# Reading a Helical Minibinder's Interface, One Mutation at a Time

## The starting design and how it sits

The target is a DUF4160 domain-containing protein from Chlorobium. The binder is a 75-residue minibinder. Structures and outcomes alike are computed here; nothing has been measured at the bench.

Target sequence: MPTIRELSNGFRFFFFSFDCNEPMHVHVSKGNNICKFWVEPLSLANNHGFASKELNTIYKIIRIESNIIKSYWYEHCGQ

Starting binder sequence: HSEREEARRLYRFILEWFGPGMKLTDDEKDELVRFVEEEQSDLSEEDKEELRQLRDRTRGNPEEFFRGLEELAAQ

Computed backbone of the complex, before any changes:
């Protein structure tokens, strides 16, 4: 089961068990929309359904929450 | 958009999460299918069932789920 956490503005971020084979990243969802962001450096990997304004908002949230997102990644993936 | 085209777009998007030759354990397949079933309301029950059948018929075969998903995305 993916690990799911709430973010601001109704966005959720999550990790799959298979994510640990790649560089650190986070999946973000709201409704049926999903995207993937690499964390270091912070950049959009791919997007399903989000508008550019929403992606900019998600980028800012990830930047602000970077330390907690990294700690969850290390906990999830054992790094 | 038709429900089938929404399914194809979602499958193509998921395939980009992985590199070529993706291998998933049976538990990882279950994790992905559950995510789609619970979080993707735009998919028809037929499309969700097709994904469940792919999970089930690839049990024990780590490489075959990726290939099957490519086929679903092409249909």
């Amino acid at each position: 089961m993916p690990t799911i956490r709430e973010l601001s503005n109704g966005f959720r971020f999550f990790f799959f068990s298979f994510d640990c084979n790649e560089p650190m990243h986070v999946h973000v969802s709201k409704g049926n929309n999903i995207c993937k962001f690499w964390v270091e450096p912070l950049s959009l990997a791919n997007n399903h359904g989000f508008a550019s304004k929403e992606l900019n908002t998600i980028y800012k949230i990830i930047r602000i929450e970077s330390n907690i997102i990294k700690s969850y990644w290390y906990e999830h993936c054992g790094q | 958009h038709s429900e089938r085209e929404e399914a194809r777009r979602l499958y193509r998007f998921i395939l980009e999460w992985f590199g070529p030759g993706m291998k998933l354990t049976d538990d990882e397949k279950d994790e992905l299918v559950r995510f789609v079933e619970e979080e993707q309301s735009d998919l028809s029950e037929e499309d969700k069932e097709e994904l469940r059948q792919l999970r089930d018929r690839t049990r024990g075969n780590p490489e075959e789920f990726f290939r099957g998903l490519e086929e679903l995305a092409a249909q």

Two binder helices and the loops beside them form the modelled contact surface. On helix 1, binder L10 touches target H48, binder F13 lies across target I34, N46, N47 and H48, and binder W17 sits against target F16, F18 and H27. In the loop after this helix, binder F18 and L24 both meet target F18, which happens to share its number with one of them.

Helix 2 carries a mixed surface. Binder E28 lies on target F18, and binder E31 touches target M1, P2, F16 and S17 while its side chain hydrogen-bonds to both the backbone and the side chain of S17. Binder L32 meets target F16, binder R34 meets target M1, and binder F35 covers target F14, F16 and I34. Binder E39 forms a salt bridge with target R12. Just beyond, binder Q40, S41 and D42 gather around target N32 with several hydrogen bonds.

So the target offers a greasy, aromatic surface with polar groups around it. Each design below changes one or two binder residues of the best design so far, called the reference.

## Helix 1 against I34, N46, N47 and H48

The first design combines two mutations, F to E at position 13 and D to E at position 42. It ranks lower than the starting design, which remains the reference. In the reference, binder F13 covers target I34, N46, N47 and H48, while binder D42 hydrogen-bonds to target N32. The model places neither new glutamate reliably, so no replacement contacts can be read. A charged group beside greasy I34 is a plausible cost, but the two mutations are not separated.

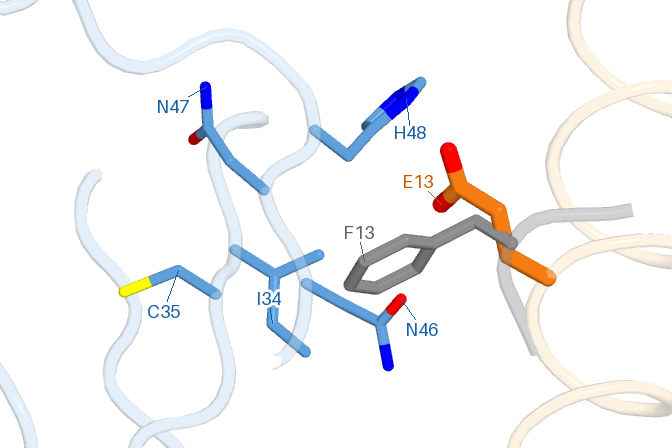
Close-up of F to E at position 13, with target I34, C35, N46, N47 and H48 drawn; the old side chain is gray, the new one orange and the target's residues blue. These views use one predicted model apiece and draw its polar contacts as dashes; the text counts only contacts that most of the models share.

The next design makes a single mutation, F to Y at position 13. Its predicted affinity is far higher, and it becomes the reference. The tyrosine touches the same four target residues as the phenylalanine did: I34, N46, N47 and H48. Since the contact list is unchanged, the gain probably comes from the added hydroxyl, a polar group on a ring whose neighbors are largely polar.

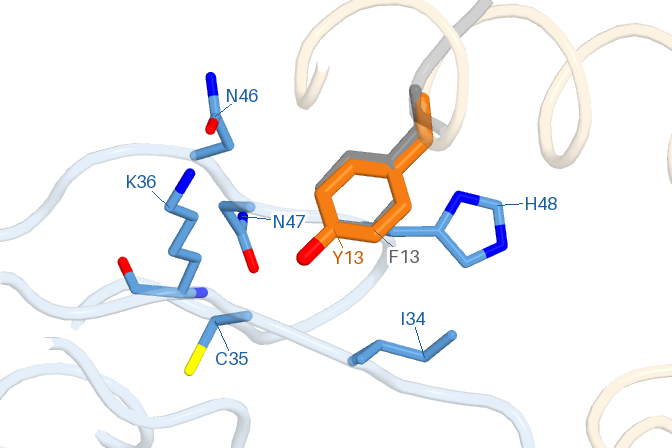
Close-up of F to Y at position 13, with target I34, C35, K36, N46, N47 and H48 drawn.

## The phenylalanines at binder positions 18 and 35

Here F becomes L at position 18 and F becomes G at position 35. The design ranks far lower, and the reference stays in place. Binder F18 had rested on target F18, and binder F35 had covered target P2, F14, F16 and I34. Neither replacement gets a dependable position in the model. Glycine has no side chain with which to cover that greasy patch, which likely hurts, though the leucine may contribute too.

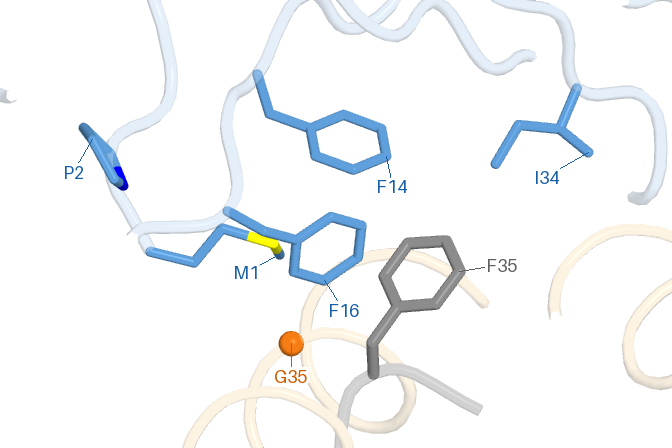
Close-up of F to G at position 35, with target M1, P2, F14, F16 and I34 drawn.

Another pair changes R to V at position 9 and F to W at position 18. Predicted affinity is far lower, so the reference is kept. Binder R9 had only a marginal contact with target H48, whereas binder F18 lay squarely on target F18. The model is unsure where both new side chains go. Tryptophan is still aromatic but larger than phenylalanine, so a poor fit in the loop is one possible reading; the valine's share is unknown.

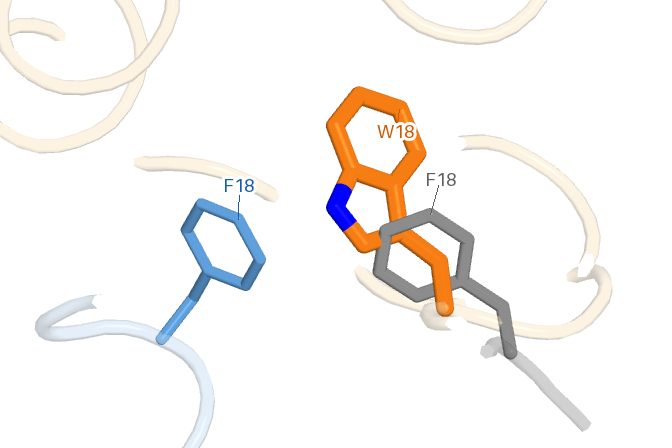
Close-up of F to W at position 18, with target F18 drawn.

## Polar partners: N46, N32 and R12

This design shortens two acids, E to D at position 16 and E to D at position 39. It ranks lower, and the reference carries on. Binder E16 had hydrogen-bonded to target N46; D16 has only a slight contact there. D39 keeps the salt bridge with target R12 and picks up a hydrogen bond to target S29, but gives up E39's contact with target M1. Elsewhere, binder L32 leaves target F16 and binder S41 loses its hydrogen bonds to target N32. Aspartate keeps the charge but reaches less far, which may explain part of the drop.

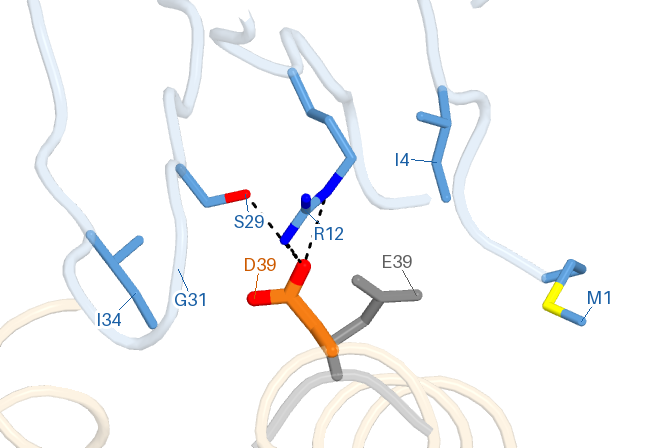
Close-up of E to D at position 39, with target M1, I4, R12, S29, G31 and I34 drawn.

Now E becomes K at position 16 and S becomes Y at position 41. The result is lower predicted affinity, and the reference does not change. K16 loses the hydrogen bond to target N46 and retains only a faint contact. At position 41, the serine had bonded to target N32 through both its backbone and its side chain; the tyrosine keeps only the backbone bond. Binder L32 also moves off target F16. The lost polar contacts fit the result, but the pair does not show which mutation matters more.

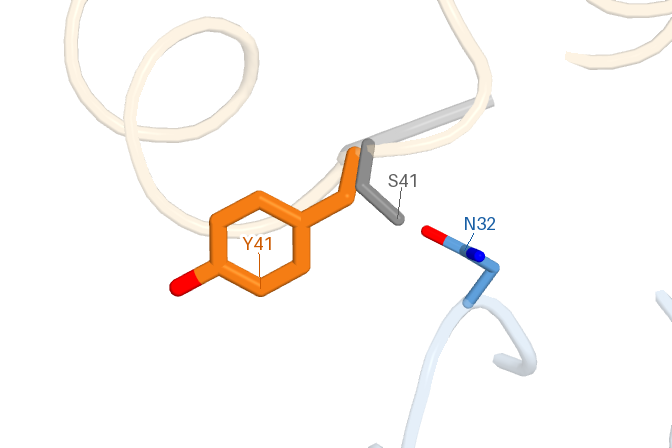
Close-up of S to Y at position 41, with target N32 drawn.

## Along helix 2, from S17 to R12

A single mutation follows, E to W at position 31. This design ranks far lower, leaving the reference as it was. Binder E31 had touched target M1, P2, F16 and S17, with side-chain hydrogen bonds to the backbone and side chain of S17. The model finds no trustworthy placement for the tryptophan. It is bulkier than glutamate and carries no charge, so it is probably a poor substitute at a position that pairs greasy contact with hydrogen bonding.

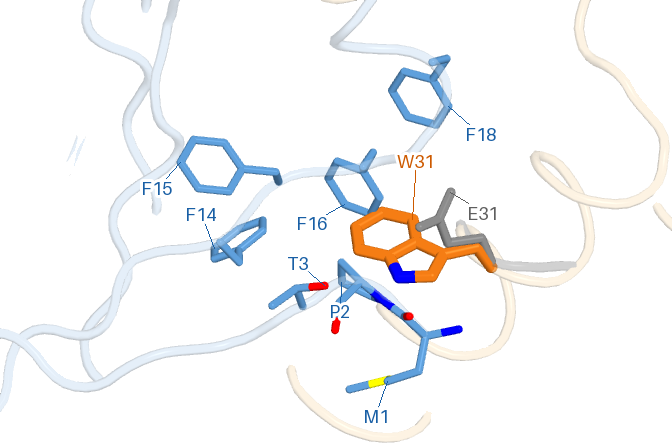
Close-up of E to W at position 31, the variant laid onto the earlier design's pose, with target M1, P2, T3, F14, F15, F16 and F18 drawn.

The following design carries E to Q at position 16 and E to K at position 39. Predicted affinity falls far below that of the reference, which is retained. Q16 still hydrogen-bonds to target N46, so that contact survives. At position 39, the glutamate had touched target M1 and formed a salt bridge with target R12; the lysine instead sets a second positive charge near the arginine. Repulsion there is a likely contributor, although the mutations were made together. Binder L32 also loses target F16 and F18.

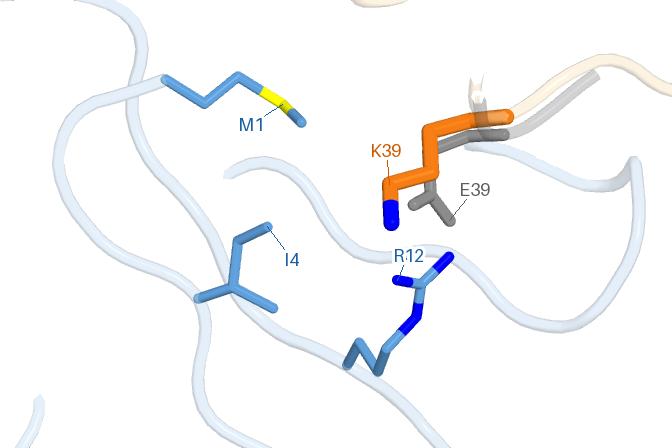
Close-up of E to K at position 39, with target M1, I4 and R12 drawn.

Position 31 changes again, this time E to Q alone. The design ranks far lower, and the reference holds. Glutamine is close to glutamate in size and can still hydrogen-bond, yet the model does not place it with confidence beside target M1, P2, F16 and S17. Because the main difference is the lost negative charge, that charge seems to matter here.

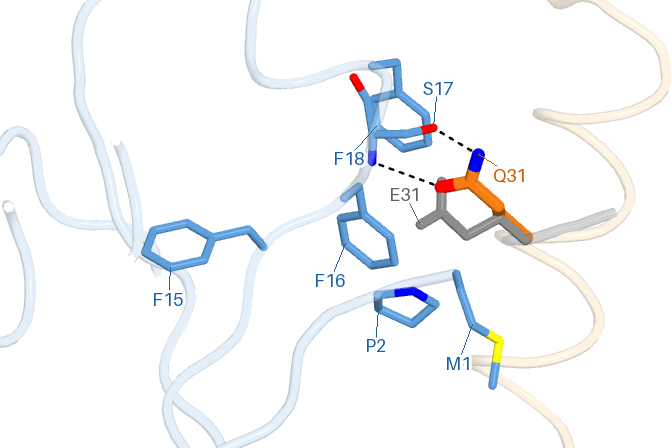
Close-up of E to Q at position 31, with target M1, P2, F15, F16, S17 and F18 drawn.

## Around helix 2: F18, N32 and M1

Two mutations come together here, E to L at position 28 and D to T at position 42. Predicted affinity is far lower, and the reference remains. L28 still lies on target F18, as the glutamate did. T42 still touches target N32 but no longer hydrogen-bonds to it. Further away, binder E16 loses its bond to target N46, binder L24 leaves target F18 and binder L32 leaves target F16. The losses are spread out, so the drop cannot be assigned to either mutation.

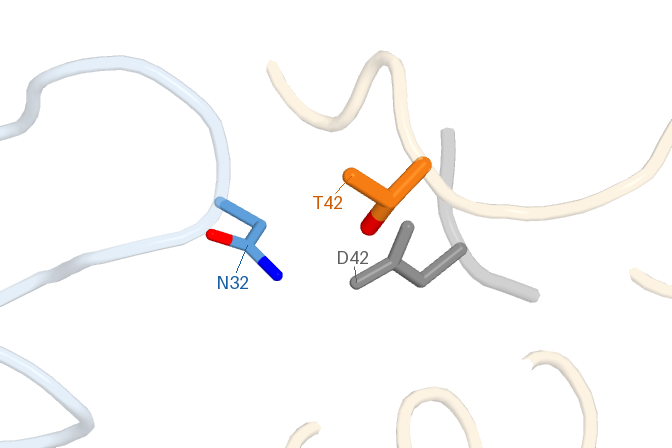
Close-up of D to T at position 42, with target N32 drawn.

The next pair is conservative in charge: E to D at position 28 and R to K at position 34. It ranks higher, and both mutations pass into the reference. D28 keeps its contact with target F18, now with a shorter acid. K34 rests on target M1, where the arginine had made only a glancing contact. Meanwhile binder E31 no longer packs against target S17, and binder L32 leaves target F18. The firmer contact with M1 may help, but the contacts do not fully account for the gain or divide it between the two.

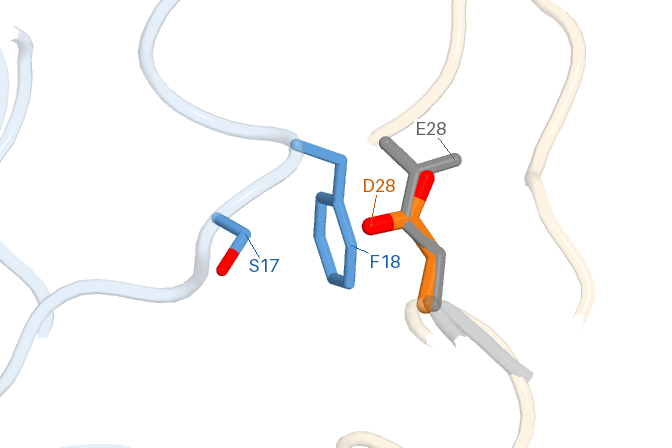
Close-up of E to D at position 28, with target S17 and F18 drawn.

## The end of helix 2 and its phenylalanine

This design joins E to Q at position 39 with Q to G at position 40. It ranks far lower, so the reference is unchanged. Binder E39 had touched target M1 and paired with target R12, while the side chain of binder Q40 had hydrogen-bonded to the backbone of target N32. The model is not confident of either new residue's position. Glutamine cannot supply the negative charge that R12 had been paired with, and glycine has no side chain to reach N32; either loss could weigh on the result.

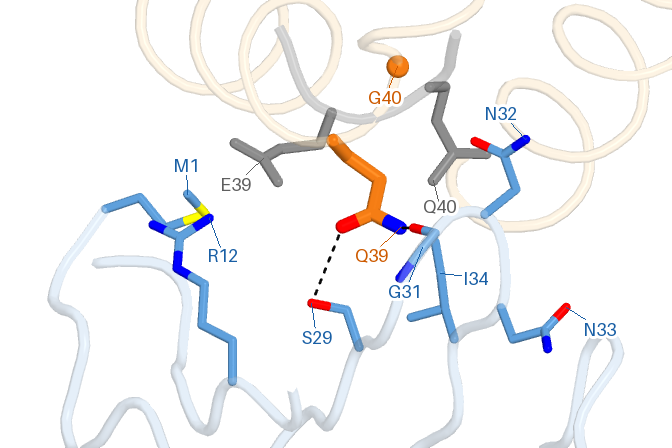
Close-up of E to Q at position 39 and Q to G at position 40, with target M1, R12, S29, G31, N32, N33 and I34 drawn.

Here E becomes S at position 6 and F becomes I at position 35. Predicted affinity is far lower, and the reference is not replaced. Binder E6 had no steady contact with the target. Binder F35, by contrast, had covered target P2, F14, F16 and I34, and the isoleucine has no reliable position over them. Isoleucine is greasy but smaller and not aromatic, so the change at 35 is the likelier cause, though the pair leaves this unproven.

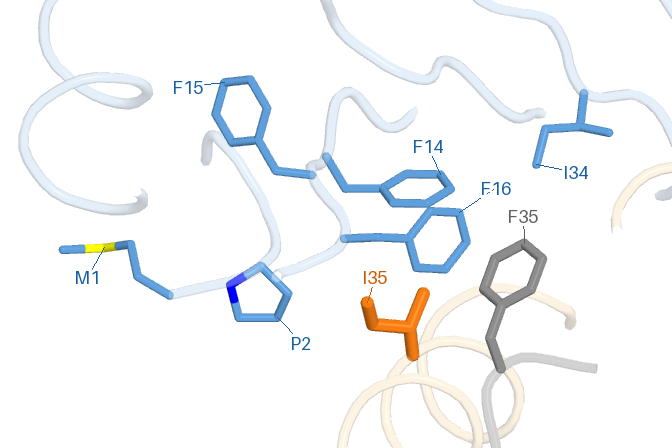
Close-up of F to I at position 35, with target M1, P2, F14, F15, F16 and I34 drawn.

## The loop beside target F18

One loop residue changes, F to M at position 18. The design ranks far lower than the reference, which stays. Binder F18 had lain on target F18, and the methionine has no clear placement there. Methionine is greasy too, so greasiness alone does not appear to be enough; the aromatic ring probably matters.

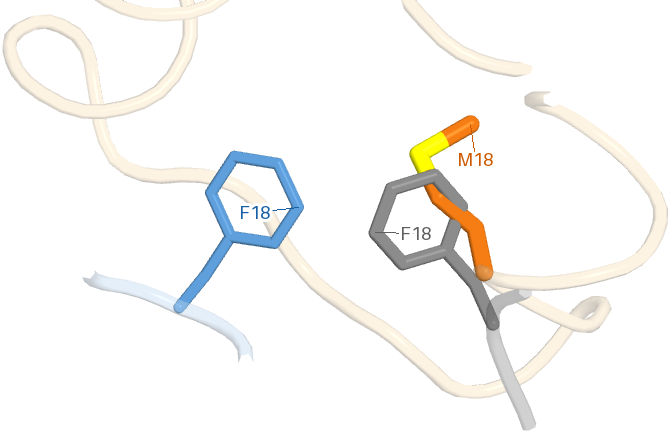
Close-up of F to M at position 18, with target F18 drawn.

In the same loop, K becomes P at position 23 and L becomes F at position 24. This design ranks higher and becomes the reference. The lysine had no steady contact with the target, whereas P23 touches target N21. F24 stays on target F18, as the leucine had. Binder F35 also gains target M1, while binder E31 loses target P2. An aromatic side chain against an aromatic target residue is a reasonable source of the gain, but the proline may share in it.

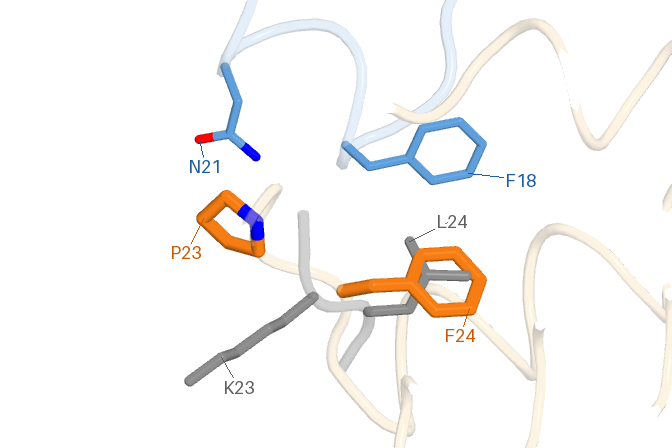
Close-up of L to F at position 24 and K to P at position 23, with target F18 and N21 drawn.

## Helix 1 and its neighbors on helix 2

Two large aromatics are replaced at once, Y to E at position 13 and W to S at position 17. Predicted affinity drops far below the reference, which is kept. In this reference, binder Y13 covers target I34, N46, N47 and H48, and its side chain hydrogen-bonds to the backbone of target K36. Binder W17 covers target F16, F18 and H27. Neither replacement is placed dependably. Much greasy, aromatic surface is lost together, which probably explains the fall without dividing it.

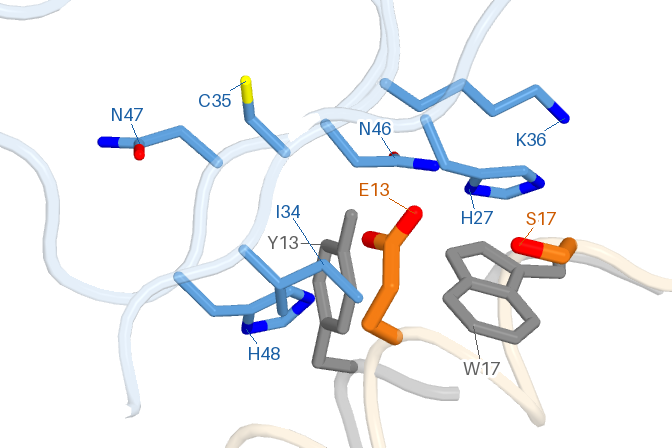
Close-up of Y to E at position 13 and W to S at position 17, with target H27, I34, C35, K36, N46, N47 and H48 drawn.

The next design trims two side chains, L to V at position 10 and K to S at position 34. It ranks far lower, and the reference stands. V10 still touches target H48 and S34 still touches target M1. Binder Y13 gains a hydrogen bond to target N46 and binder E31 regains target P2, but binder E16 loses its bond to N46, binder L32 leaves target F16 and binder F35 leaves target M1. Both new side chains are smaller, yet these mixed contacts do not explain so large a drop.

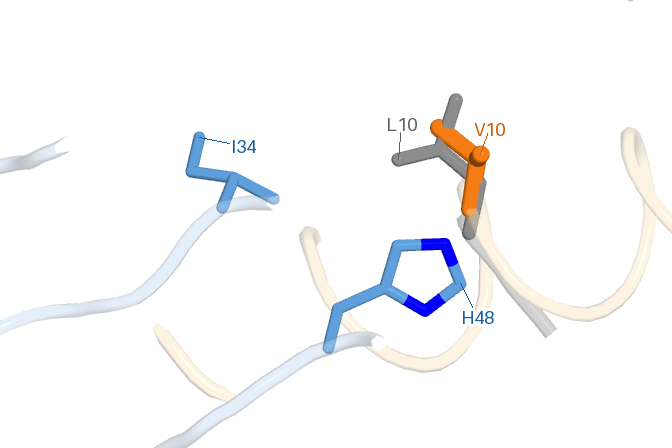
Close-up of L to V at position 10, with target I34 and H48 drawn.

Another pair changes Y to H at position 13 and E to Y at position 38. The design ranks far lower, and the reference keeps its place. Binder Y13 had its four-residue contact and the hydrogen bond to the backbone of target K36; binder E38 had touched target M1. The model gives no firm position for either replacement. Histidine is a smaller, more polar ring without tyrosine's hydroxyl, which may make it a weaker fit, but the change at 38 could also contribute.

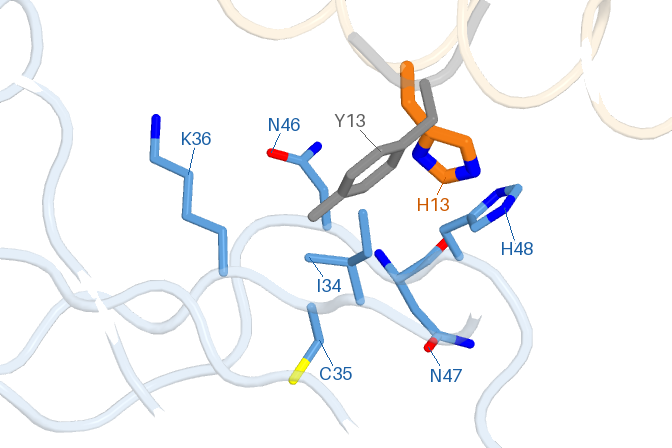
Close-up of Y to H at position 13, the variant laid onto the earlier design's pose, with target I34, C35, K36, N46, N47 and H48 drawn.

## The overall best design

The overall best is the reference that carries Y13, P23, F24, D28 and K34. It ranks far higher than the starting design, and its interface is modelled with confidence.

Final binder sequence: HSEREEARRLYRYILEWFGPGMPFTDDDKDELVKFVEEEQSDLSEEDKEELRQLRDRTRGNPEEFFRGLEELAAQ

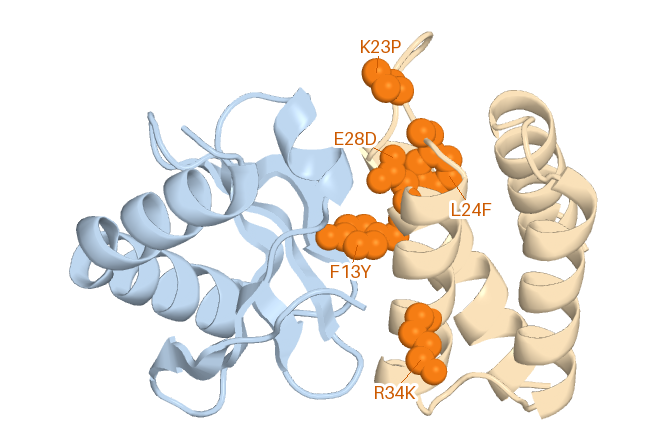
The whole final complex, with the target pale blue, the binder pale orange and the side chains that differ from the start shown as orange spheres.

## What this target wants from a binder

The predictions favor aromatic side chains over the target's greasy surface. Position 13 has the clearest lesson: tyrosine beats phenylalanine when changed alone, while glutamate and histidine appear only in lower-ranking pairs. Binder F18 also looks demanding. Methionine fails there by itself, and leucine and tryptophan fare badly in pairs. At position 35, glycine and isoleucine both come with large drops, so phenylalanine is the safer choice, though neither was tried alone. W17 covers three target residues, but its only replacement was paired with a change at 13. Phenylalanine at 24 is favored as part of a pair with P23.

Around this surface, the predictions favor particular polar groups. Glutamate at position 31 has strong support, since tryptophan and even glutamine rank far lower as single mutations. At 39, opposite target R12, an acid seems wise: aspartate, lysine and glutamine all belong to lower-ranking pairs, with a smaller drop for the pair containing aspartate, which keeps the charge. Q40, S41 and D42 are best left to hold target N32, and E16 to hold N46, although each was changed only alongside another residue. The pairing of D28 with K34 is favored, without showing which one helps.

What to avoid, then, is charge in place of the aromatic ring at 13, loss of the ring at 18 or 35, and loss of negative charge at 31 or 39. A surviving contact is not proof of a good mutation either: V10 and S34 both keep theirs in a design that ranks far lower.